# Reading the interface of a minibinder against a Tindallia UPF0251 protein

The target is UPF0251 protein SAMN05192546_10278 from Tindallia, possibly a single domain of it. The binder is a 69-residue helical minibinder. Every structure and every change in binding described here comes from computation, not measurement.

Target sequence: MARPKKERIVCFVPSIKAFGPVEQCSEAMNRVDMSIEEFESIRLMDYENLGQETSAEVMGVARSTFQRIYNDARKKIAYSLVQGATIHIEGGNYKLCDDFTGKGHCFPKNHKEEKV

Starting design: SMSERAARELIAFFRRWARRFLEQFPEVKVDDEKIREVVERAREDMPGMSDEVAERLFRALRRVVREVQ

This is the structural model for those sequences.
Amino acid sequence: MARPKKERIVCFVPSIKAFGPVEQCSEAMNRVDMSIEEFESIRLMDYENLGQETSAEVMGVARSTFQRIYNDARKKIAYSLVQGATIHIEGGNYKLCDDFTGKGHCFPKNHKEEKV
Amino acid sequence: SMSERAARELIAFFRRWARRFLEQFPEVKVDDEKIREVVERAREDMPGMSDEVAERLFRALRRVVREVQ
């Protein structure tokens, strides 16, 4: 199985990187690892309401590659919801999209950042 | 090249992105030259973006900058 060697373009990296059930049913908890690019695919499709064509363009990947990333991400979310697993958002092969500073900052609105 | 539907979605996405960025980082000043730089890098990364779509994106981003700043 060949993996893309090219970095995917990601325009948002969450500051909060773990999401799980509020109530713990036991001391043992399942964990699901979601890559930054898998998170981005969900954000583009389901938060930003972009189609697959546009989302693939934004991430700089072929549509088939985007579809695989997105399908895998959806399966992880479904598993988390059904099994009460905690999603950990980490890893992946990505670069940040450019912003107006040229430093590639893609922060959520409520994230605090010091002036440079 | 990208479809017209995808072009409209892309432009709307970048408008939302720009507004969120500028509201979160109000100290960052953006002129037309910086907007051109962002658009040109998007063209380099998005093989489906035509010159026409890029110019539409430029004008959309310039409007957002003028509204926020």
């Amino acid at each position: 199985m060949a993996r893309p060697k090219k970095e995917r373009i990601v325009c948002f990296v969450p500051s909060i990187k773990a999401f799980g059930p509020v109530e713990q049913c036991s001391e043992a908890m399942n964990r699901v690892d979601m890559s930054i690019e898998e998170f981005e695919s969900i954000r583009l499709m389901d938060y930003e309401n972009l189609g697959q064509e546009t989302s693939a363009e934004v991430m700089g990947v072929a549509r088939s590659t985007f579809q695989r990333i997105y399908n895998d991400a959806r399966k992880k979310i479904a598993y988390s919801l059904v099994q009460g697993a905690t999603i950990h958002i980490e890893g992946g092969n990505y670069k940040l999209c450019d912003d107006f500073t040229g430093k590639g900052h893609c922060f959520p609105k409520n994230h605090k950042e010091e002036k440079v | 090249s990208m479809s017209e539907r995808a072009a409209r979605e892309l432009i709307a996405f970048f408008r939302r992105w720009a507004r969120r960025f500028l509201e979160q980082f109000p100290e960052v000043k953006v002129d037309d030259e910086k907007i051109r730089e962002v658009v040109e890098r998007a063209r380099e990364d998005m093989p489906g973006m035509s010159d026409e779509v890029a110019e539409r994106l430029f004008r959309a981003l310039r409007r957002v900058v003028r509204e926020v700043q």

The binder's first helix lies across the target. Its Glu9 hydrogen-bonds to target Thr54 and the Gly51 backbone, and its Phe13 rests against target Leu44, Glu48, Leu50 and Val58. Binder Arg16 and Arg20 form salt bridges with target Glu48. Further along, nonpolar side chains gather around target Phe100, while binder Arg41, on the second helix, pairs with target Asp98.

All substitutions are in the binder. Each design is made from, and compared with, the best design so far.

## Design 1: Tyr6, Lys20, Lys25

Consider tyrosine in place of Ala6 and lysine in place of both Arg20 and Phe25. Do they raise, lower or preserve binding?

Result: They lower predicted binding sharply. The binder can no longer be placed with confidence. Ala6 sat against target Glu53 and Thr54, perhaps too closely for a ring, but the changes to Arg20's salt bridge and Phe25's contact with target Phe107 could also matter.

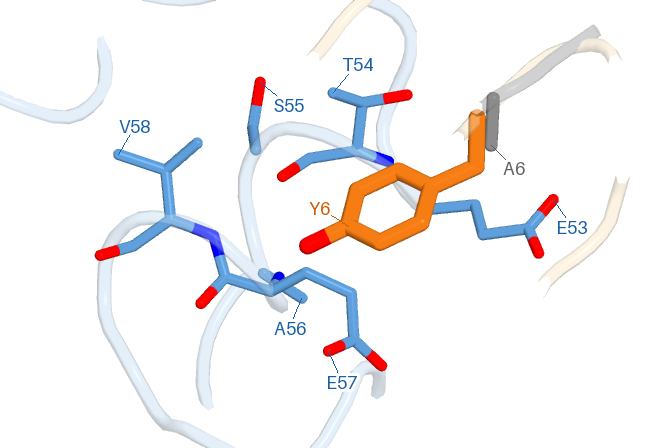
Tyrosine in place of Ala6, overlaid on the earlier pose near target Glu53 and Thr54, with the old side chain gray, the new one orange and target residues blue. Each close-up shows one of several predicted models, with close polar atoms joined by dashes; only those that persist from model to model count as bonds in the text.

## Design 2: His10, Ile13

Are histidine in place of Leu10 and isoleucine in place of Phe13 deleterious to binding?

Result: Yes, severely so, by prediction. No reliable pose emerges. Leu10 touched target Thr54, and Phe13 spanned a largely nonpolar patch that the smaller isoleucine may not cover.

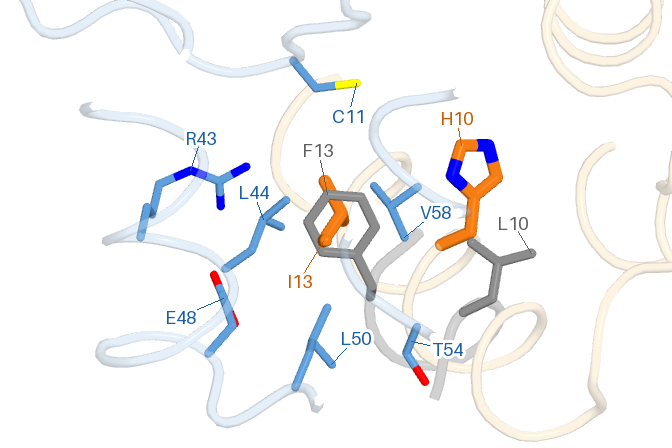
Histidine in place of Leu10 and isoleucine in place of Phe13, near target Leu44, Leu50, Thr54 and Val58.

## Design 3: Phe9, Val22, Ala65

Do phenylalanine in place of Glu9, valine in place of Leu22 and alanine in place of Val65 favour or disfavour binding?

Result: They strongly disfavour predicted binding. The pose becomes uncertain. Phenylalanine cannot make Glu9's side-chain hydrogen bonds, and valine has less reach toward target Phe100. Val65 had no steady target contact.

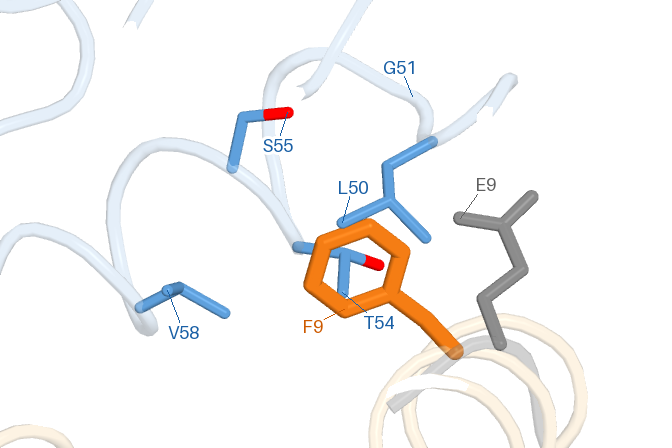
Phenylalanine in place of Glu9, overlaid on the earlier pose near target Leu50, Gly51 and Thr54.

## Design 4: Arg17, Asn45

Do arginine in place of Trp17 and asparagine in place of Asp45 make a better binder?

Result: Yes, a better one is predicted, and both substitutions carry forward. Trp17 lay against target Asp99 and Phe100. Arg17 instead touches target Cys11 and hydrogen-bonds to the Asp98 backbone, and a positive charge plausibly suits this acidic loop. Binder Phe13 also gains contact with Cys11. Asn45 keeps the contact with target Ile9, but its share of the gain is unknown.

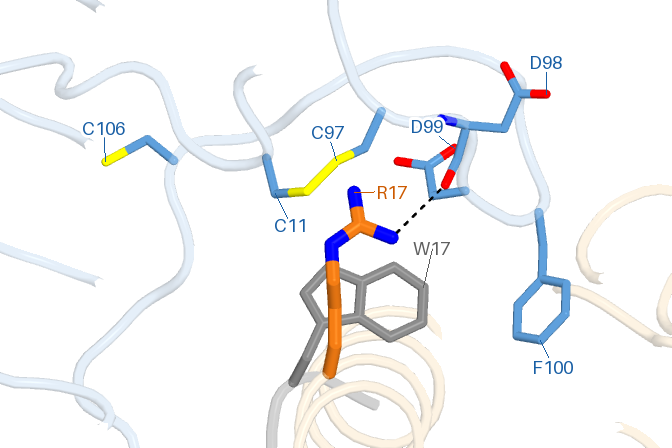
Arginine in place of Trp17, near target Cys11, Asp98, Asp99 and Phe100.

## Design 5: Tyr16, Asp20

Consider tyrosine in place of Arg16 and aspartate in place of Arg20. Does binding rise, fall or hold?

Result: Predicted binding falls. Both salt bridges to target Glu48 disappear. Tyr16 only grazes that residue, and Asp20 only grazes target Phe107 and Pro108. Removing Arg20's like-charge approach to target Arg43 apparently does not compensate.

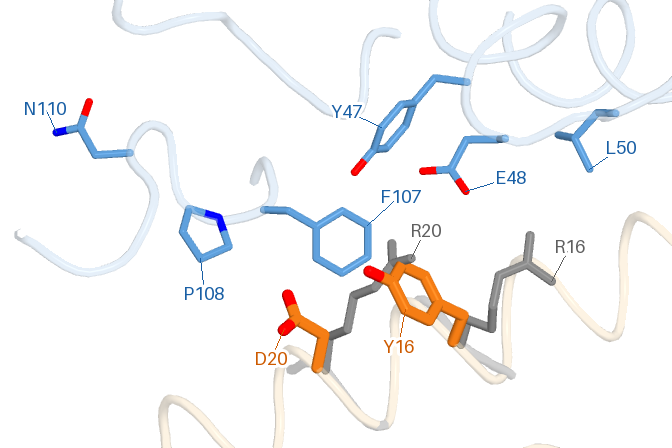
Tyrosine in place of Arg16 and aspartate in place of Arg20, near target Glu48, Phe107 and Pro108.

## Design 6: Val16, Asp48

Are valine in place of Arg16 and aspartate in place of Gly48 deleterious?

Result: Yes, the predicted loss is large. Val16 gives up the salt bridge and hydrogen bond to target Glu48, and binder Phe13 loses that neighbour too. Binder Asp48 brings a negative charge close to target Glu57, which probably adds repulsion.

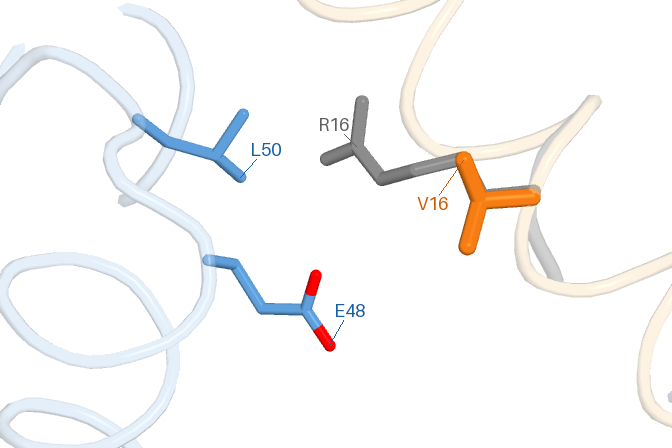
Valine in place of Arg16, near target Glu48 and Leu50.

## Design 7: Thr6, Asn13, Asn46

Is binding favoured or disfavoured by threonine in place of Ala6 and asparagine in place of both Phe13 and Met46?

Result: It is heavily disfavoured in the prediction. No dependable pose is found. Phe13 and Met46 both leaned on target Val58, which short, polar asparagines would probably cover poorly. Threonine also adds bulk beside target Glu53.

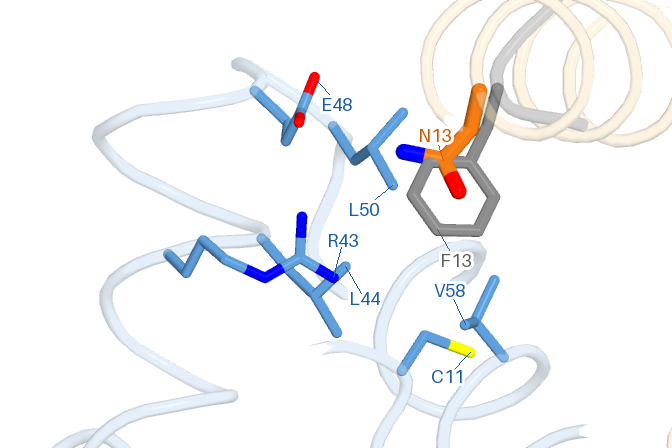
Asparagine in place of Phe13, near target Leu44, Leu50 and Val58.

## Design 8: Trp17, Tyr21, Tyr46

Do tryptophan in place of Arg17 and tyrosine in place of both Phe21 and Met46 improve the binder?

Result: No, it is predicted to be much worse. Its placement is uncertain. Tryptophan was compatible with the starting pose, so the tyrosines deserve suspicion too: one adds a hydroxyl near target Phe100, the other a rigid ring near target Val58.

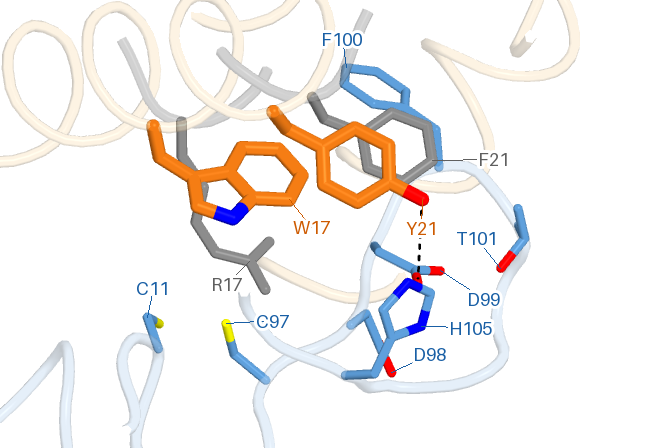
Tryptophan in place of Arg17 and tyrosine in place of Phe21, near target Asp98, Asp99 and Phe100.

## Design 9: Lys10, Phe17, Trp41

Consider lysine in place of Leu10, phenylalanine in place of Arg17 and tryptophan in place of Arg41. What happens to binding?

Result: Predicted binding drops steeply. There is no trustworthy pose to inspect. Both arginines engaged target Asp98, and neither ring supplies their charge. Lysine also puts a charge where leucine met target Thr54.

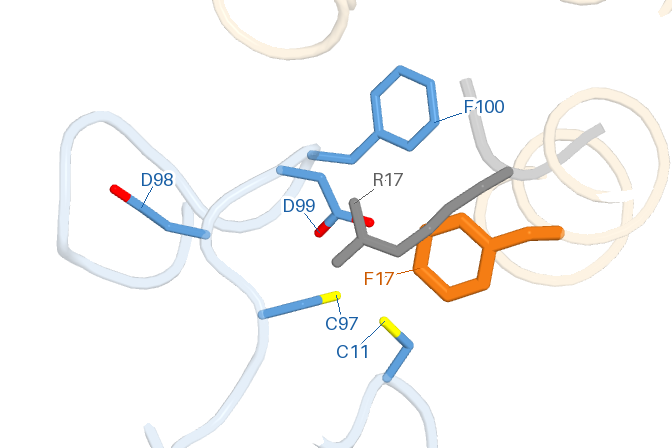
Phenylalanine in place of Arg17, near target Cys11 and Asp98.

## Design 10: Lys17, Phe43

Are lysine in place of Arg17 and phenylalanine in place of Arg43 deleterious?

Result: No, they are predicted to be about neutral, and are not kept. Lys17 still touches target Cys11 but loses the hydrogen bond to the target Asp98 backbone, suggesting that length and positive charge matter more than that bond. Binder position 43 has no steady target contact either way.

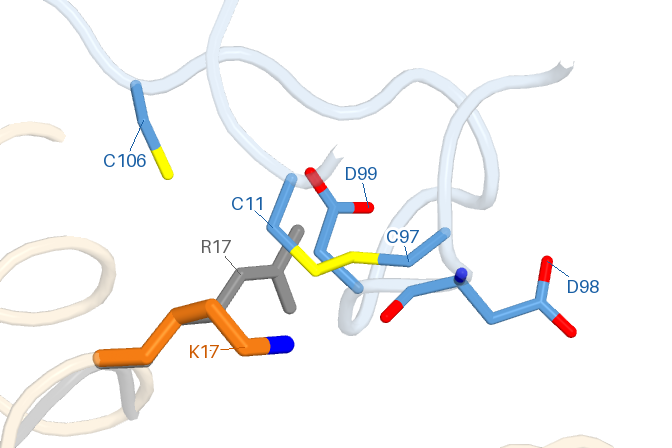
Lysine in place of Arg17, near target Cys11, Asp98 and Asp99.

## Design 11: Val2, Leu9, Asp23

Do valine in place of Met2, leucine in place of Glu9 and aspartate in place of Glu23 favour binding?

Result: They greatly disfavour computed binding. The pose is unresolved. Leucine cannot reproduce Glu9's hydrogen bonds to target Gly51 and Thr54, and valine may fall short of target Glu57, which Met2 touched. Glu23 had no steady target contact.

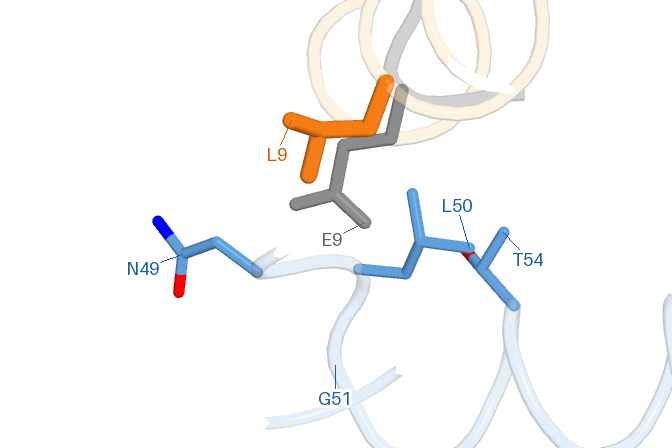
Leucine in place of Glu9, near target Gly51 and Thr54.

## Design 12: Arg9, Glu17

Do arginine in place of Glu9 and glutamate in place of Arg17 make a better binder?

Result: No, a far worse one is predicted. It has no well-defined placement. Position 9 trades a hydrogen-bond acceptor for a donor, while Glu17 would bring negative charge toward target Asp98 and Asp99. Either could be responsible.

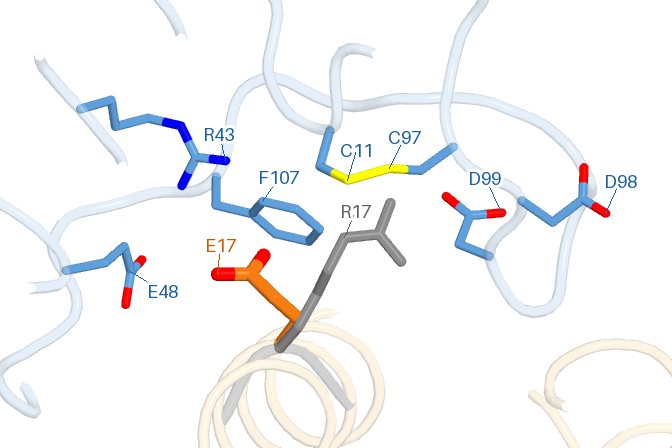
Glutamate in place of Arg17, overlaid on the earlier pose near target Cys11, Asp98 and Asp99.

## Design 13: Tyr3, Gln17

Consider tyrosine in place of Ser3 and glutamine in place of Arg17. Is binding raised, lowered or preserved?

Result: Predicted binding is much lower. The pose is again unreliable. Tyrosine may be too large to mimic Ser3's hydrogen bonding to target Glu53, and glutamine lacks the charge that arginine and lysine share.

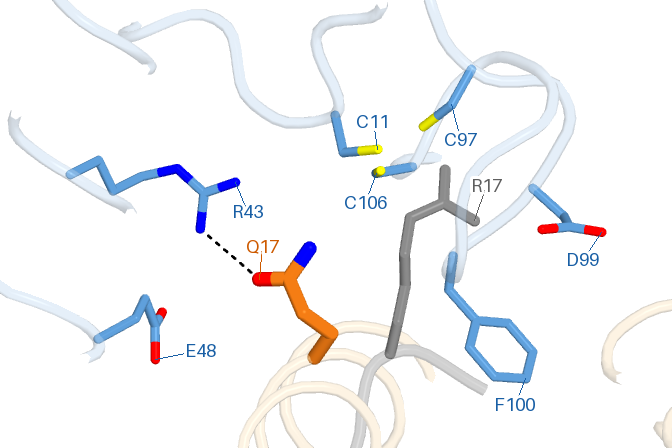
Glutamine in place of Arg17, near target Cys11, Cys97 and Asp99.

## Design 14: Glu14, Thr48, Glu51

Are glutamate in place of Phe14, threonine in place of Gly48 and glutamate in place of Asp51 deleterious?

Result: No, they are predicted to be advantageous, and all carry forward. Gly48 merely brushed target Glu57, whereas Thr48 rests against it and hydrogen-bonds to it, without the charge that aspartate brought. Binder Glu9 gains contact with target Leu50 and binder Arg17 with target Cys97, while Leu10 loosens from target Thr54. Positions 14 and 51 make no steady target contact, but may contribute indirectly.

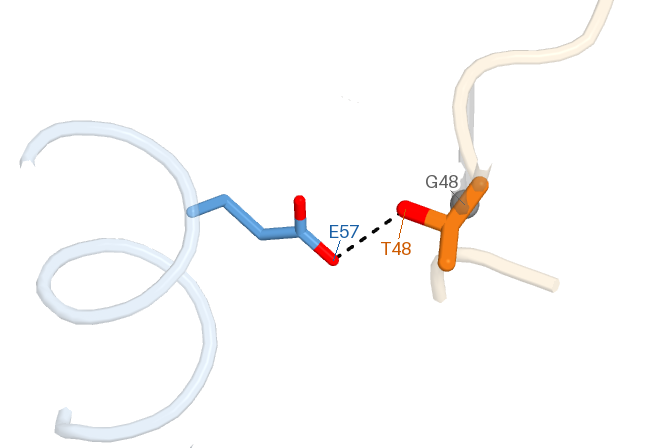
Threonine in place of Gly48, beside target Glu57.

## Design 15: Ile10, Asn17

Do isoleucine in place of Leu10 and asparagine in place of Arg17 favour or disfavour binding?

Result: They disfavour predicted binding by a wide margin. Ile10 restores contact with target Thr54, but Asn17 only skims target Glu48, abandoning arginine's contacts with target Cys11, Cys97, Asp98 and Phe107. Binder Gln24 and Met46 also lose target Pro108 and Val58, respectively.

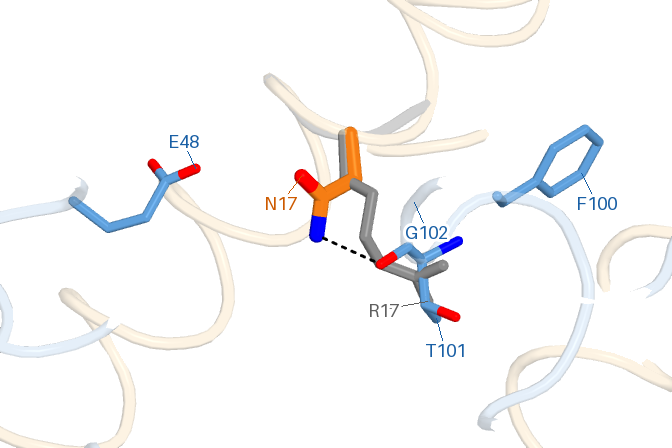
Asparagine in place of Arg17, with the old binder overlaid on the new pose near target Glu48 and Phe100.

## Design 16: Ala9, Ile22

Do alanine in place of Glu9 and isoleucine in place of Leu22 improve the binder?

Result: No, it is expected to bind far less well. Ile22 keeps the contact with target Phe100, while Ala9 loses the hydrogen bonds to target Gly51 and Thr54 and scarcely reaches target Leu50. That makes position 9 the likelier cause.

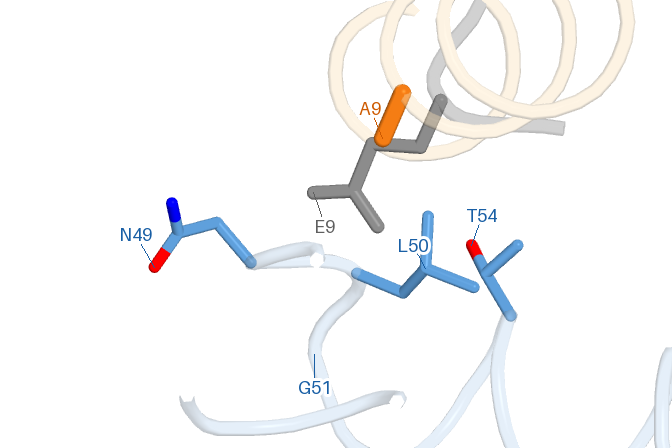
Alanine in place of Glu9, near target Leu50, Gly51 and Thr54.

## Design 17: Arg1, Tyr24

Consider arginine in place of Ser1 and tyrosine in place of Gln24. Do they raise, lower or preserve binding?

Result: They roughly preserve predicted binding, and are not kept. Arg1, like serine, hardly touches target Glu53. Position 24 exchanges contact with target Pro108 for neighbouring Phe107, apparently an even trade.

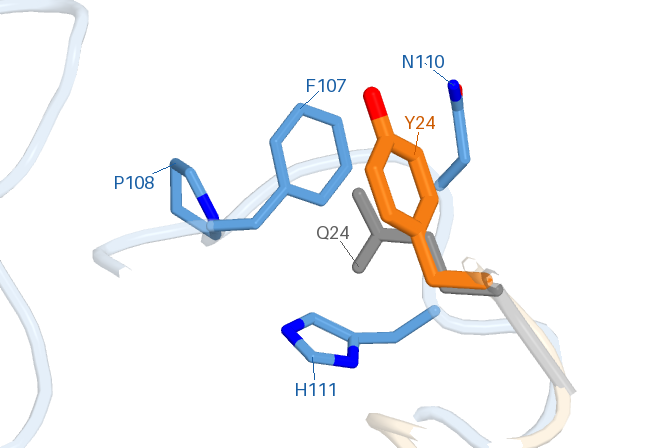
Tyrosine in place of Gln24, near target Phe107 and Pro108.

## The design carried forward

Design 14 is the best overall, with a confidently modelled interface and far better predicted binding than the start. It carries Glu14, Arg17, Asn45, Thr48 and Glu51.

Final design: SMSERAARELIAFERRRARRFLEQFPEVKVDDEKIREVVERARENMPTMSEEVAERLFRALRRVVREVQ

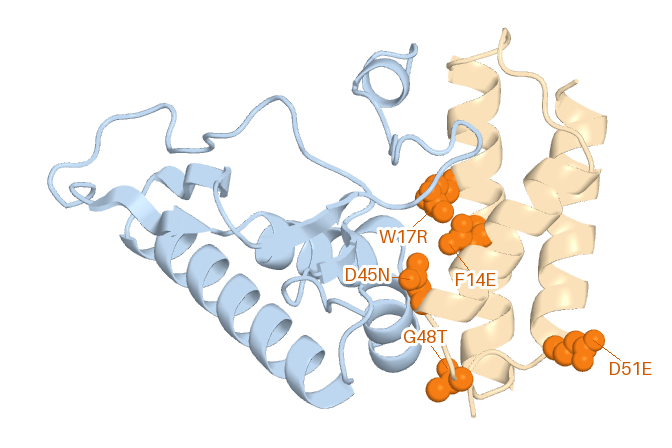
The final complex, with the target pale blue, the binder pale orange and side chains that differ from the start as orange spheres.

## What this target wants

No substitution was tested alone, so these preferences are inferences. The predictions favour positive side chains facing the target's acids: binder Arg16 and Arg20 at Glu48, Arg41 at Asp98, and arginine, or perhaps lysine, at position 17 beside the Cys97–Asp99 loop.

They also favour binder Glu9 for hydrogen bonds to target Gly51 and Thr54, and a small, neutral hydroxyl side chain at binder position 48 for target Glu57. Nonpolar contact comes from binder Phe13 on target Leu44, Leu50 and Val58, binder Met46 on that same valine, and binder Phe21 and Leu22 around target Phe100.

The predictions argue against replacing binder Glu9, shrinking Phe13, enlarging Ala6, removing the positive charge at position 17, or placing acidic side chains near target Glu57 and Asp98.